Target, a toxin from Caulobacter: MSHYELTPLARFDMREIWTYTVRQWGRRVADGYIRDLSTTLEKIAREPYVGVAAEWIEEDCRKYVFRSHVIFYTPMKEGVVVARILHQQMDAPSRLG

Starting nanobody, numbered sequentially like the target: QVQLQESGGGSVQAGGSLTLSCAASGYTFSLVAMGWFRQAPGKENEGVAAISLAYGFTTYADSVKGRFTISRDNAKDTVYLRMNSLKPEDTAIYYCASSRRGGYGFEDYDYWGQGTQVTVSS

Predicted starting complex, target first:
């Protein structure tokens, strides 16, 4: 069964997304957004190549846009590892080395 | 892997203002927070202000609340510390720091700048 794993940074990103969304639009909206985001992560885990290459981040890194956010992830043997979940305005140009 | 460069330090009379800048370079994708710390002569390093890079949540030391403002410009990978109503006790070397581990308090900072001197004379 394909699975997604969240890095510590991605877990932090999800907590910040929930906190910010609660402050802006209330708990009902935030809970719904996180549920839909999690459903999207499950979809990505089943089809790891659905995103587009984001190799300027890391080799094998891919990105997938979900509403206001960009999911950065790396395919793995049975699913994906989610590296970051960043707001689209923070989808910065490559800053690698 | 991340380099931090402070600027904006200098000398000012009490009541004056300064703005410090800190530019991050290198692999900044992993950064989640940046902050300012200071060390006065004979004193321990203390946190001054910190900001989460994603949503701008801030934390301030009690001694600077109402006088200092931290902000960020994510397009430039830069944070700023606007310091108003400066007092002689604000005299210190100010260090920029960045974190890869979550939170925006004053703990768990991974990368540090070289420091910039701020001197507030009476």
């Amino acid at each position: 069964m394909s699975h997604y794993e969240l890095t510590p940074l991605a877990r932090f990103d999800m907590r910040e997304i929930w906190t910010y969304t609660v402050r802006q639009w209330g708990r009902r909206v935030a809970d719904g957004y996180i549920r839909d985001l999690s459903t999207t992560l499950e979809k990505i885990a089943r089809e790891p190549y659905v995103g587009v290459a984001a190799e300027w981040i890391e080799e094998d890194c891919r990105k997938y846009v979900f509403r206001s956010h960009v999911i950065f992830y790396t395919p793995m043997k049975e699913g994906v590892v989610v590296a970051r979940i960043l707001h689209q305005q923070m989808d910065a140009p490559s800053r690698l080395g | 892997q991340v380099q931090l460069q402070e600027s904006g330090g200098g000398s000012v009379q009490a009541g004056g203002s300064l703005t410090l800048s800190c530019a991050a370079s290198g692999y900044t994708f992993s950064l989640v927070a940046m902050g300012w710390f200071r060390q006065a002569p004979g004193k321990e390093n203390e946190g001054v202000a910190a900001i989460s890079l994603a949503y701008g949540f801030t934390t301030y030391a009690d001694s600077v609340k109402g006088r200092f403002t931290i902000s960020r410009d994510n397009a430039k990978d830069t944070v700023y510390l606007r310091m108003n109503s400066l007092k002689p006790e604000d005299t210190a070397i100010y260090y920029c720091a960045s974190s890869r581990r979550g939170g925006y308090g004053f703990e768990d900072y991974d990368y540090w700048g070289q420091g910039t001197q701020v001197t507030v004379s009476s």

All structures and binding effects here are computed, not measured.

## Candidate 1

Problem: How would you describe the impact of binder substitutions Phe29 to Ile and Val32 to Ile on binding?

Solution: Strongly negative, by prediction, so the starting nanobody remains the parent sequence, the best design so far. In CDR1, Phe29 packs against target Ile57, Phe72 and Arg84, and Val32 against target Leu9 and Phe12. The candidate has no reliable pose; losing the ring or crowding position 32 could be responsible.

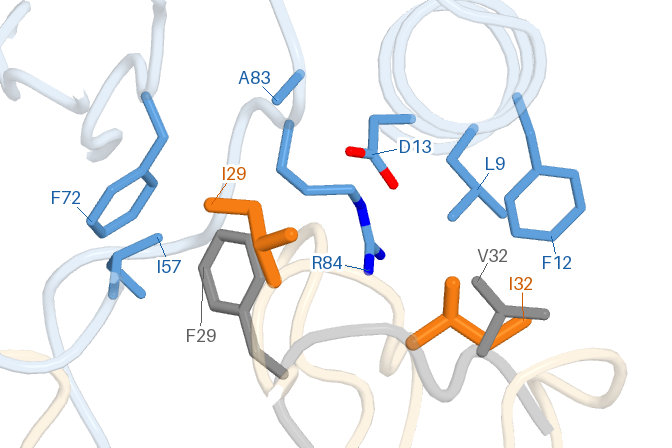
Phe29 to Ile and Val32 to Ile (old side chains gray, new orange), with target Leu9, Phe12, Phe72 and Arg84 (blue). The close-ups each come from a single predicted structure, whose polar contacts are dashed; only those that persist from model to model count as bonds in the text.

## Candidate 2

Problem: Say what Thr28 to Tyr and Phe29 to Tyr do to the target interaction.

Solution: They are predicted to loosen it. Thr28 only grazes target Arg95, while Phe29 has largely nonpolar neighbours that may not suit a hydroxyl. The new contacts are uncertain.

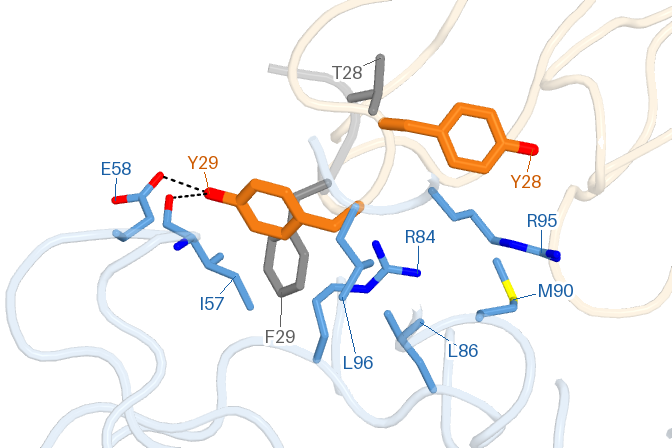
Thr28 to Tyr and Phe29 to Tyr, with target Ile57, Arg84 and Arg95.

## Candidate 3

Problem: What is your verdict on Phe29 to Tyr with Ala54 to Ser: help, hindrance or neither?

Solution: A predicted hindrance, with no dependable pose. Ala54, in CDR2, rests against target Met90, and serine makes that spot more polar. Tyr29 recurs in a weaker design, casting suspicion on it without isolating it.

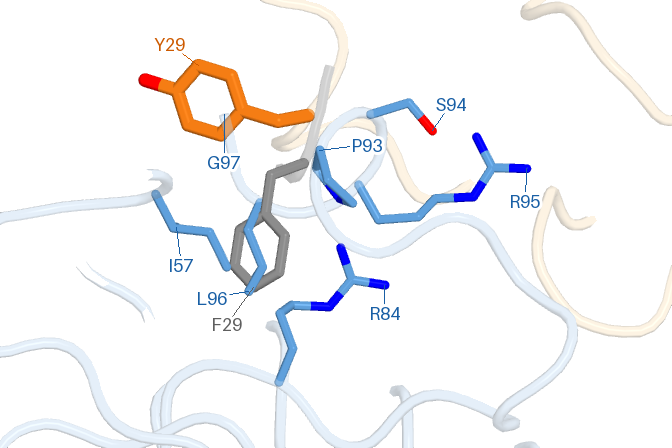
Phe29 to Tyr, with target Ile57, Arg84 and Leu96.

## Candidate 4

Problem: How do Val32 to Ala and Tyr55 to Trp affect binding?

Solution: Very negatively, most likely; the model cannot place this candidate reliably. Tyr55, in CDR2, lies against target helix residues Glu16, Ile17 and Tyr20 and hydrogen-bonds to target His69. Tryptophan is bulkier and lacks the hydroxyl, while Ala32 offers the target less surface than valine.

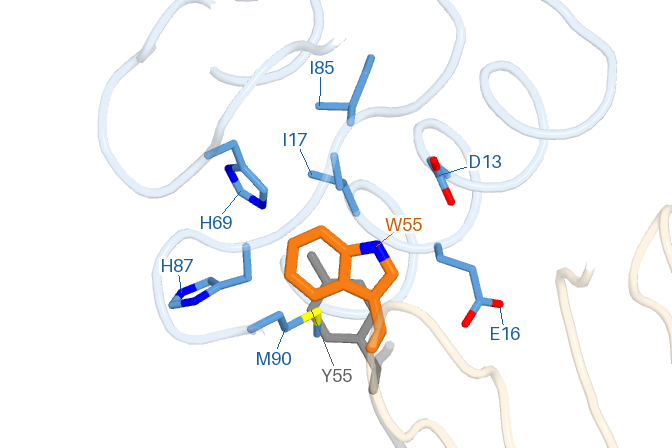
Tyr55 to Trp, with target Glu16, Ile17 and His69.

## Candidate 5

Problem: Say what Ser30 to Thr and Tyr55 to Phe do to the interaction.

Solution: They loosen it greatly in the model, leaving the pose unsettled. Ser30 only brushes target Leu9 and Arg84. Phe55 keeps the ring but cannot hydrogen-bond to target His69, suggesting that the hydroxyl matters, though Thr30 may contribute.

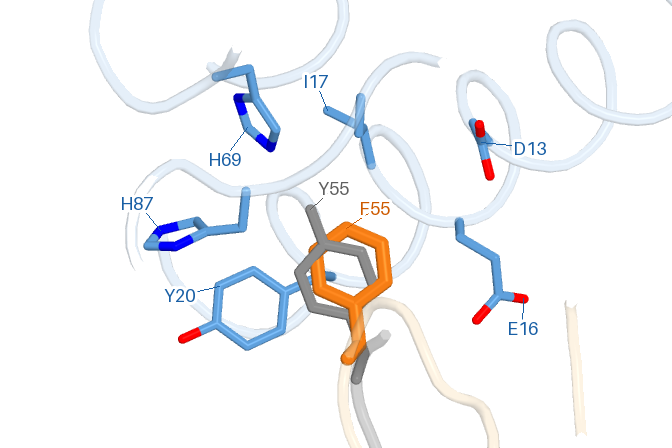
Tyr55 to Phe, with target Glu16, Tyr20 and His69.

## Candidate 6

Problem: Are Gly26 to Asp and Ala54 to Arg a help, a hindrance or neither?

Solution: A major predicted hindrance, with no trustworthy pose. Gly26 skims the target's C-terminal end, and aspartate reduces its backbone freedom. Long, charged arginine may not fit where Ala54 meets target Met90.

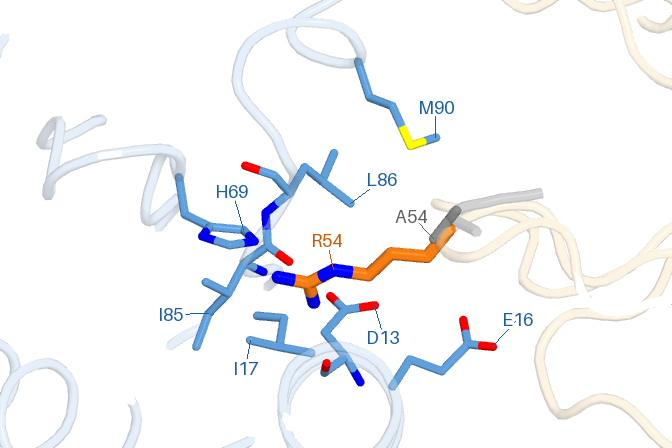
Ala54 to Arg, overlaid on the parent pose, with target Glu16, Ile17 and Met90.

## Candidate 7

Problem: Describe the impact of Thr28 to Ser and Tyr55 to Asp.

Solution: Strongly negative, most likely, and the binding mode is unresolved. Ser28 is a mild change at the interface's edge. Asp55 is the likelier cause, removing the ring and bringing negative charge near target Glu16.

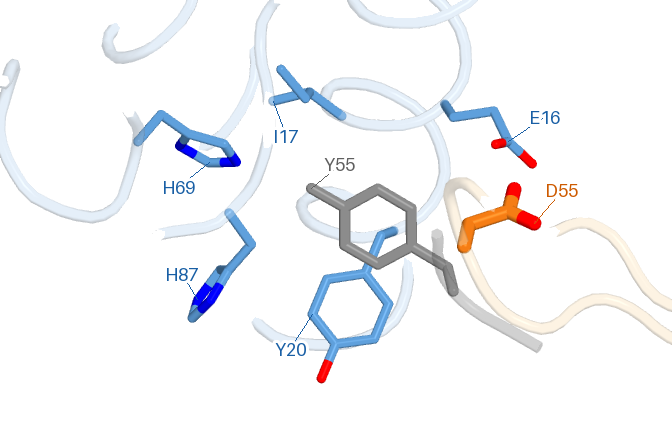
Tyr55 to Asp, overlaid on the parent pose, with target Glu16, Tyr20 and His69.

## Candidate 8

Problem: Say what Leu53 to Lys and Phe57 to Val do to the interaction.

Solution: They are expected to loosen it sharply. In CDR2, Leu53 has only glancing contact with target Met90, but Phe57 covers target Glu16, Thr19, Tyr20 and Arg23. Valine is probably too small to span that helix face, though no firm pose confirms this.

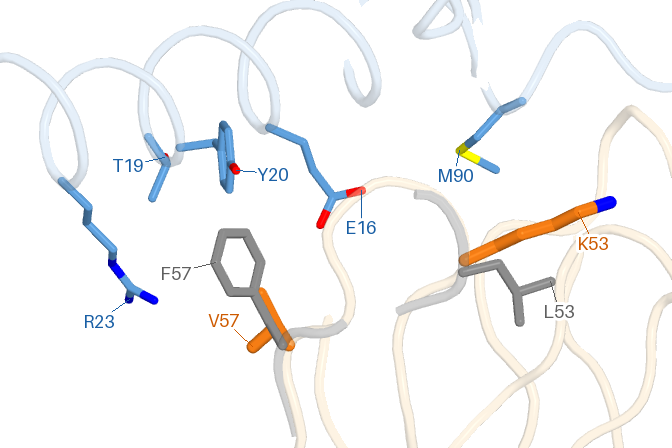
Leu53 to Lys and Phe57 to Val, overlaid on the parent pose, with target Tyr20, Arg23 and Met90.

## Candidate 9

Problem: What is your verdict on Gly26 to Gln with Tyr55 to Leu?

Solution: A large computed hindrance, with uncertain placement. Leu55 is hydrophobic but offers neither a flat ring for the target helix nor a hydroxyl for target His69. Gln26 may also strain CDR1.

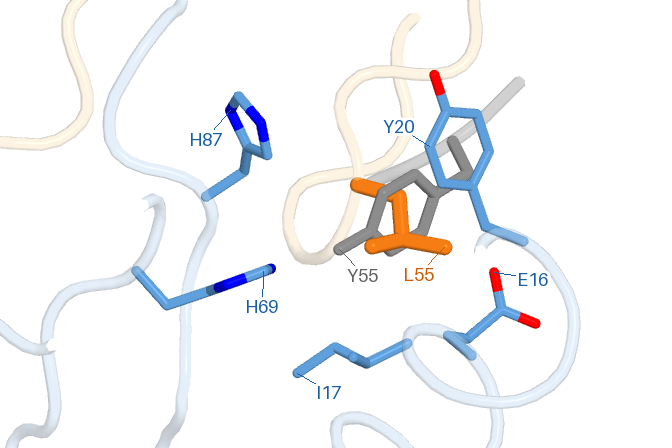
Tyr55 to Leu, with target Ile17, Tyr20 and His69.

## Candidate 10

Problem: How do Tyr27 to Trp and Tyr55 to Trp affect binding?

Solution: Very negatively, by prediction, and no convincing pose emerges. Tyr27, in CDR1, hydrogen-bonds to target Glu58 and leans on target Leu96. Both substitutions swap a hydrogen-bonding tyrosine for a larger ring, so either could be responsible.

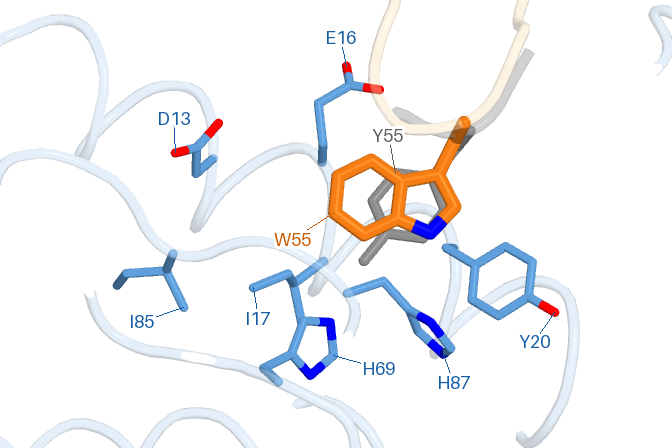
Tyr55 to Trp, with target Ile17, Tyr20 and His69.

## Candidate 11

Problem: Say what Ser52 to Glu and Tyr104 to Leu do to the interaction.

Solution: They loosen it severely in the model, which finds no settled pose. Ser52, in CDR2, hydrogen-bonds to target Glu16, which a glutamate would probably repel. Leu104 also removes a CDR3 ring lying lightly against that same residue.

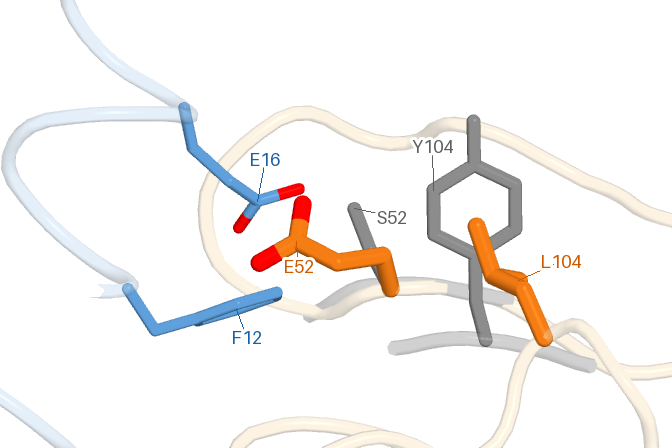
Ser52 to Glu and Tyr104 to Leu, overlaid on the parent pose, with target Phe12 and Glu16.

## Candidate 12

Problem: Do Tyr27 to Leu and Phe57 to Gln help, hinder or do neither?

Solution: They are predicted to hinder greatly, leaving the pose in doubt. Leu27 cannot hydrogen-bond to target Glu58, and flexible, polar Gln57 is probably a poor substitute for a ring against target Tyr20 and Arg23.

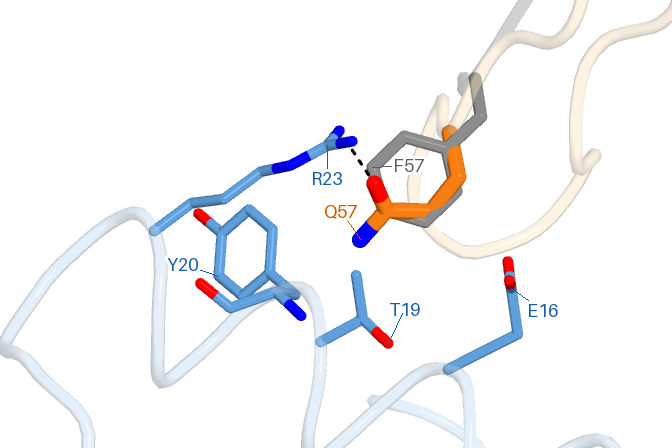
Phe57 to Gln, with target Thr19, Tyr20 and Arg23.

## Candidate 13

Problem: Describe the impact of Arg100 to Ser and Gly103 to Gln.

Solution: Positive, most likely, and this becomes the parent sequence. Before and after, these CDR3 positions merely graze target Leu9 and Phe12, respectively. Binder Tyr104, however, gains a hydrogen bond to target Glu16, so the pair may act by repositioning the loop.

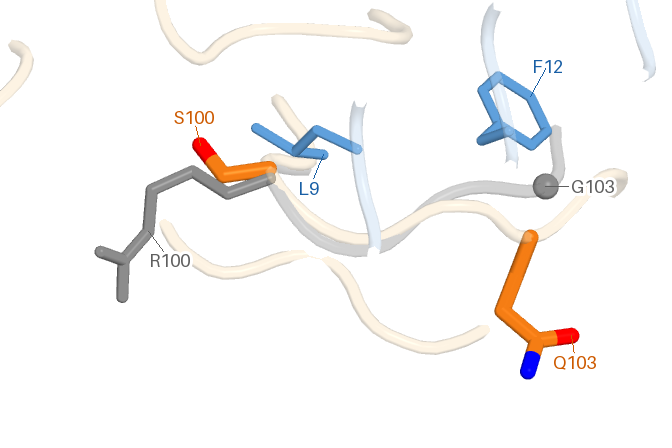
Arg100 to Ser and Gly103 to Gln, with target Leu9 and Phe12.

## Candidate 14

Problem: Say what Thr28 to Leu and Leu53 to Ile do to the interaction.

Solution: They are predicted to tighten it, and both are carried forward. Leu28 brushes target Arg95, where Thr28 had no steady contact in the parent sequence, and position 53 still skims target Met90.

Elsewhere, binder Phe29 adds packing against target Ala83 and framework Asp77 forms a salt bridge with target Arg95, while binder Leu31 loses its backbone hydrogen bond to target Arg84. The benefit seems indirect and cannot be assigned to one substitution.

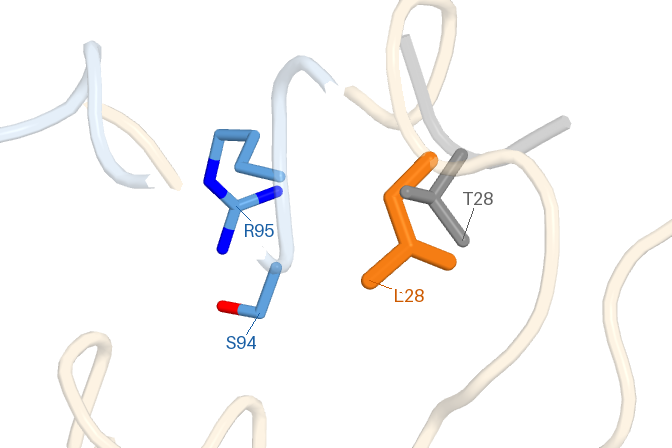
Thr28 to Leu, with target Ser94 and Arg95.

## Candidate 15

Problem: What is your verdict on Ser100 to Arg with Tyr104 to Gly?

Solution: A severe predicted hindrance, with no reliable pose. Tyr104 now packs against target Phe12 and Glu16 and hydrogen-bonds to the latter, and glycine has no side chain for either job. The starting nanobody docks with Arg100, making Gly104 the likelier cause.

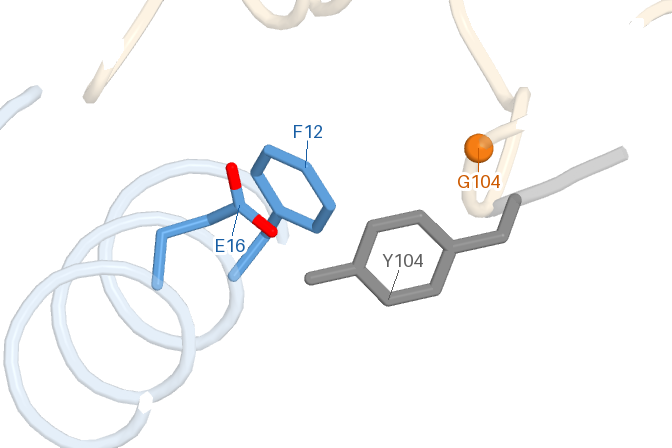
Tyr104 to Gly, with target Phe12 and Glu16.

## Candidate 16

Problem: How do Phe29 to Ile and Tyr104 to Gly affect binding?

Solution: Very negatively, most likely; placement is again uncertain. The pair strips rings from two separate patches, one around target Phe72 and Arg84, the other around target Phe12. Each substitution has already appeared in a much weaker design.

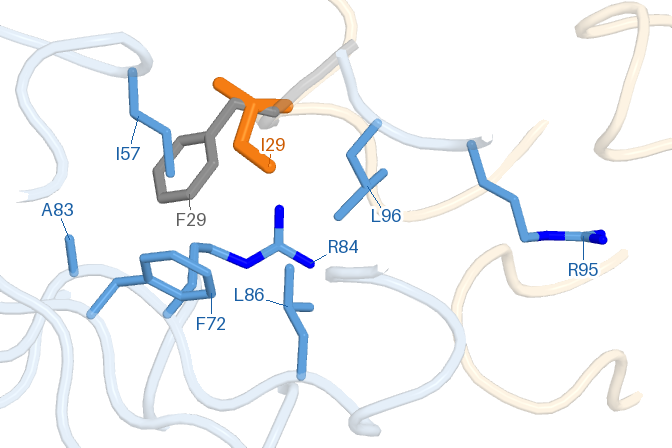
Phe29 to Ile, with target Ile57, Phe72, Ala83 and Arg84.

## Candidate 17

Problem: Say what Gly26 to Asp and Gly102 to Leu do to the interaction.

Solution: They are expected to loosen it greatly, with no clear pose. Gly26 now has no steady target contact, and Gly102 only grazes target Leu9, Phe12 and Arg15, so lost contacts explain little. Leucine may crowd the helix, or Asp26 may distort CDR1.

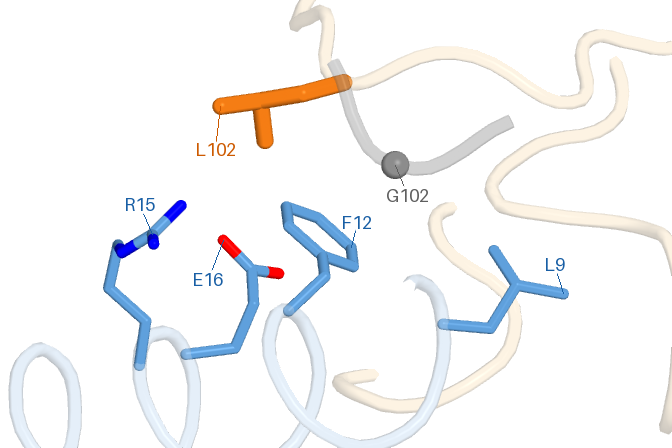
Gly102 to Leu, with target Leu9, Phe12 and Arg15.

## Candidate 18

Problem: Are Ser30 to Asn and Gly102 to Pro a help, a hindrance or neither?

Solution: A predicted help, and both are kept. Light touches become real packing: Asn30 against target Leu9, and Pro102 against target Pro8, Leu9 and Phe12. Proline's compact ring plausibly suits this nonpolar patch and stiffens CDR3, though neither substitution is tested alone. Binder Tyr104 keeps its packing but no longer shows its hydrogen bond.

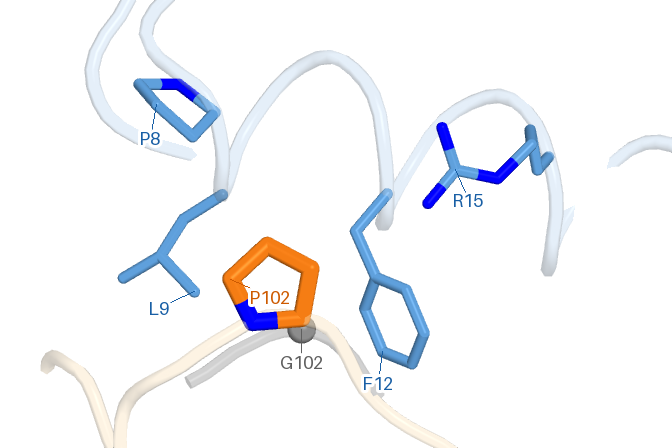
Gly102 to Pro, with target Pro8, Leu9 and Phe12.

## What the target wants

Candidate 18 is the best design overall, with a confidently modelled interface and far better predicted binding than the starting nanobody. It carries Leu28, Asn30, Ile53, Ser100, Pro102 and Gln103.

Final sequence: QVQLQESGGGSVQAGGSLTLSCAASGYLFNLVAMGWFRQAPGKENEGVAAISIAYGFTTYADSVKGRFTISRDNAKDTVYLRMNSLKPEDTAIYYCASSSRPQYGFEDYDYWGQGTQVTVSS

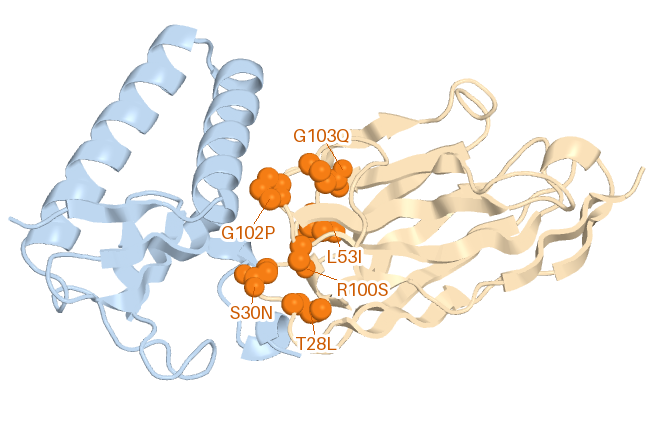
The final complex, with the target pale blue, the binder pale orange and side chains that differ from the start as orange spheres.

The predictions favor keeping the binder's aromatic core. Phe29 fits among target Ile57, Phe72, Ala83, Arg84 and Leu96, with a backbone hydrogen bond to Arg84. Tyr55, Phe57 and Tyr104 cover the target helix from Phe12 to Arg23. Tyr55 appears to need both ring and hydroxyl, the latter for target His69.

Around this core, they favor hydroxyls at binder Tyr27 and Ser52 for target Glu58 and Glu16, and acidic Asp77 for target Arg95. Compact side chains suit the nonpolar spots: binder Ala54 at target Met90, and binder Asn30, Val32 and Pro102 around target Leu9 and Phe12.

The modelled gains come from substitutions at positions with little prior contact. The predictions argue against replacing the interface aromatics, even with other aromatics, and against acids near target Glu16, a long charged residue at binder position 54, or replacing binder Gly26. Because every substitution comes paired with another, these single-position preferences remain inferences.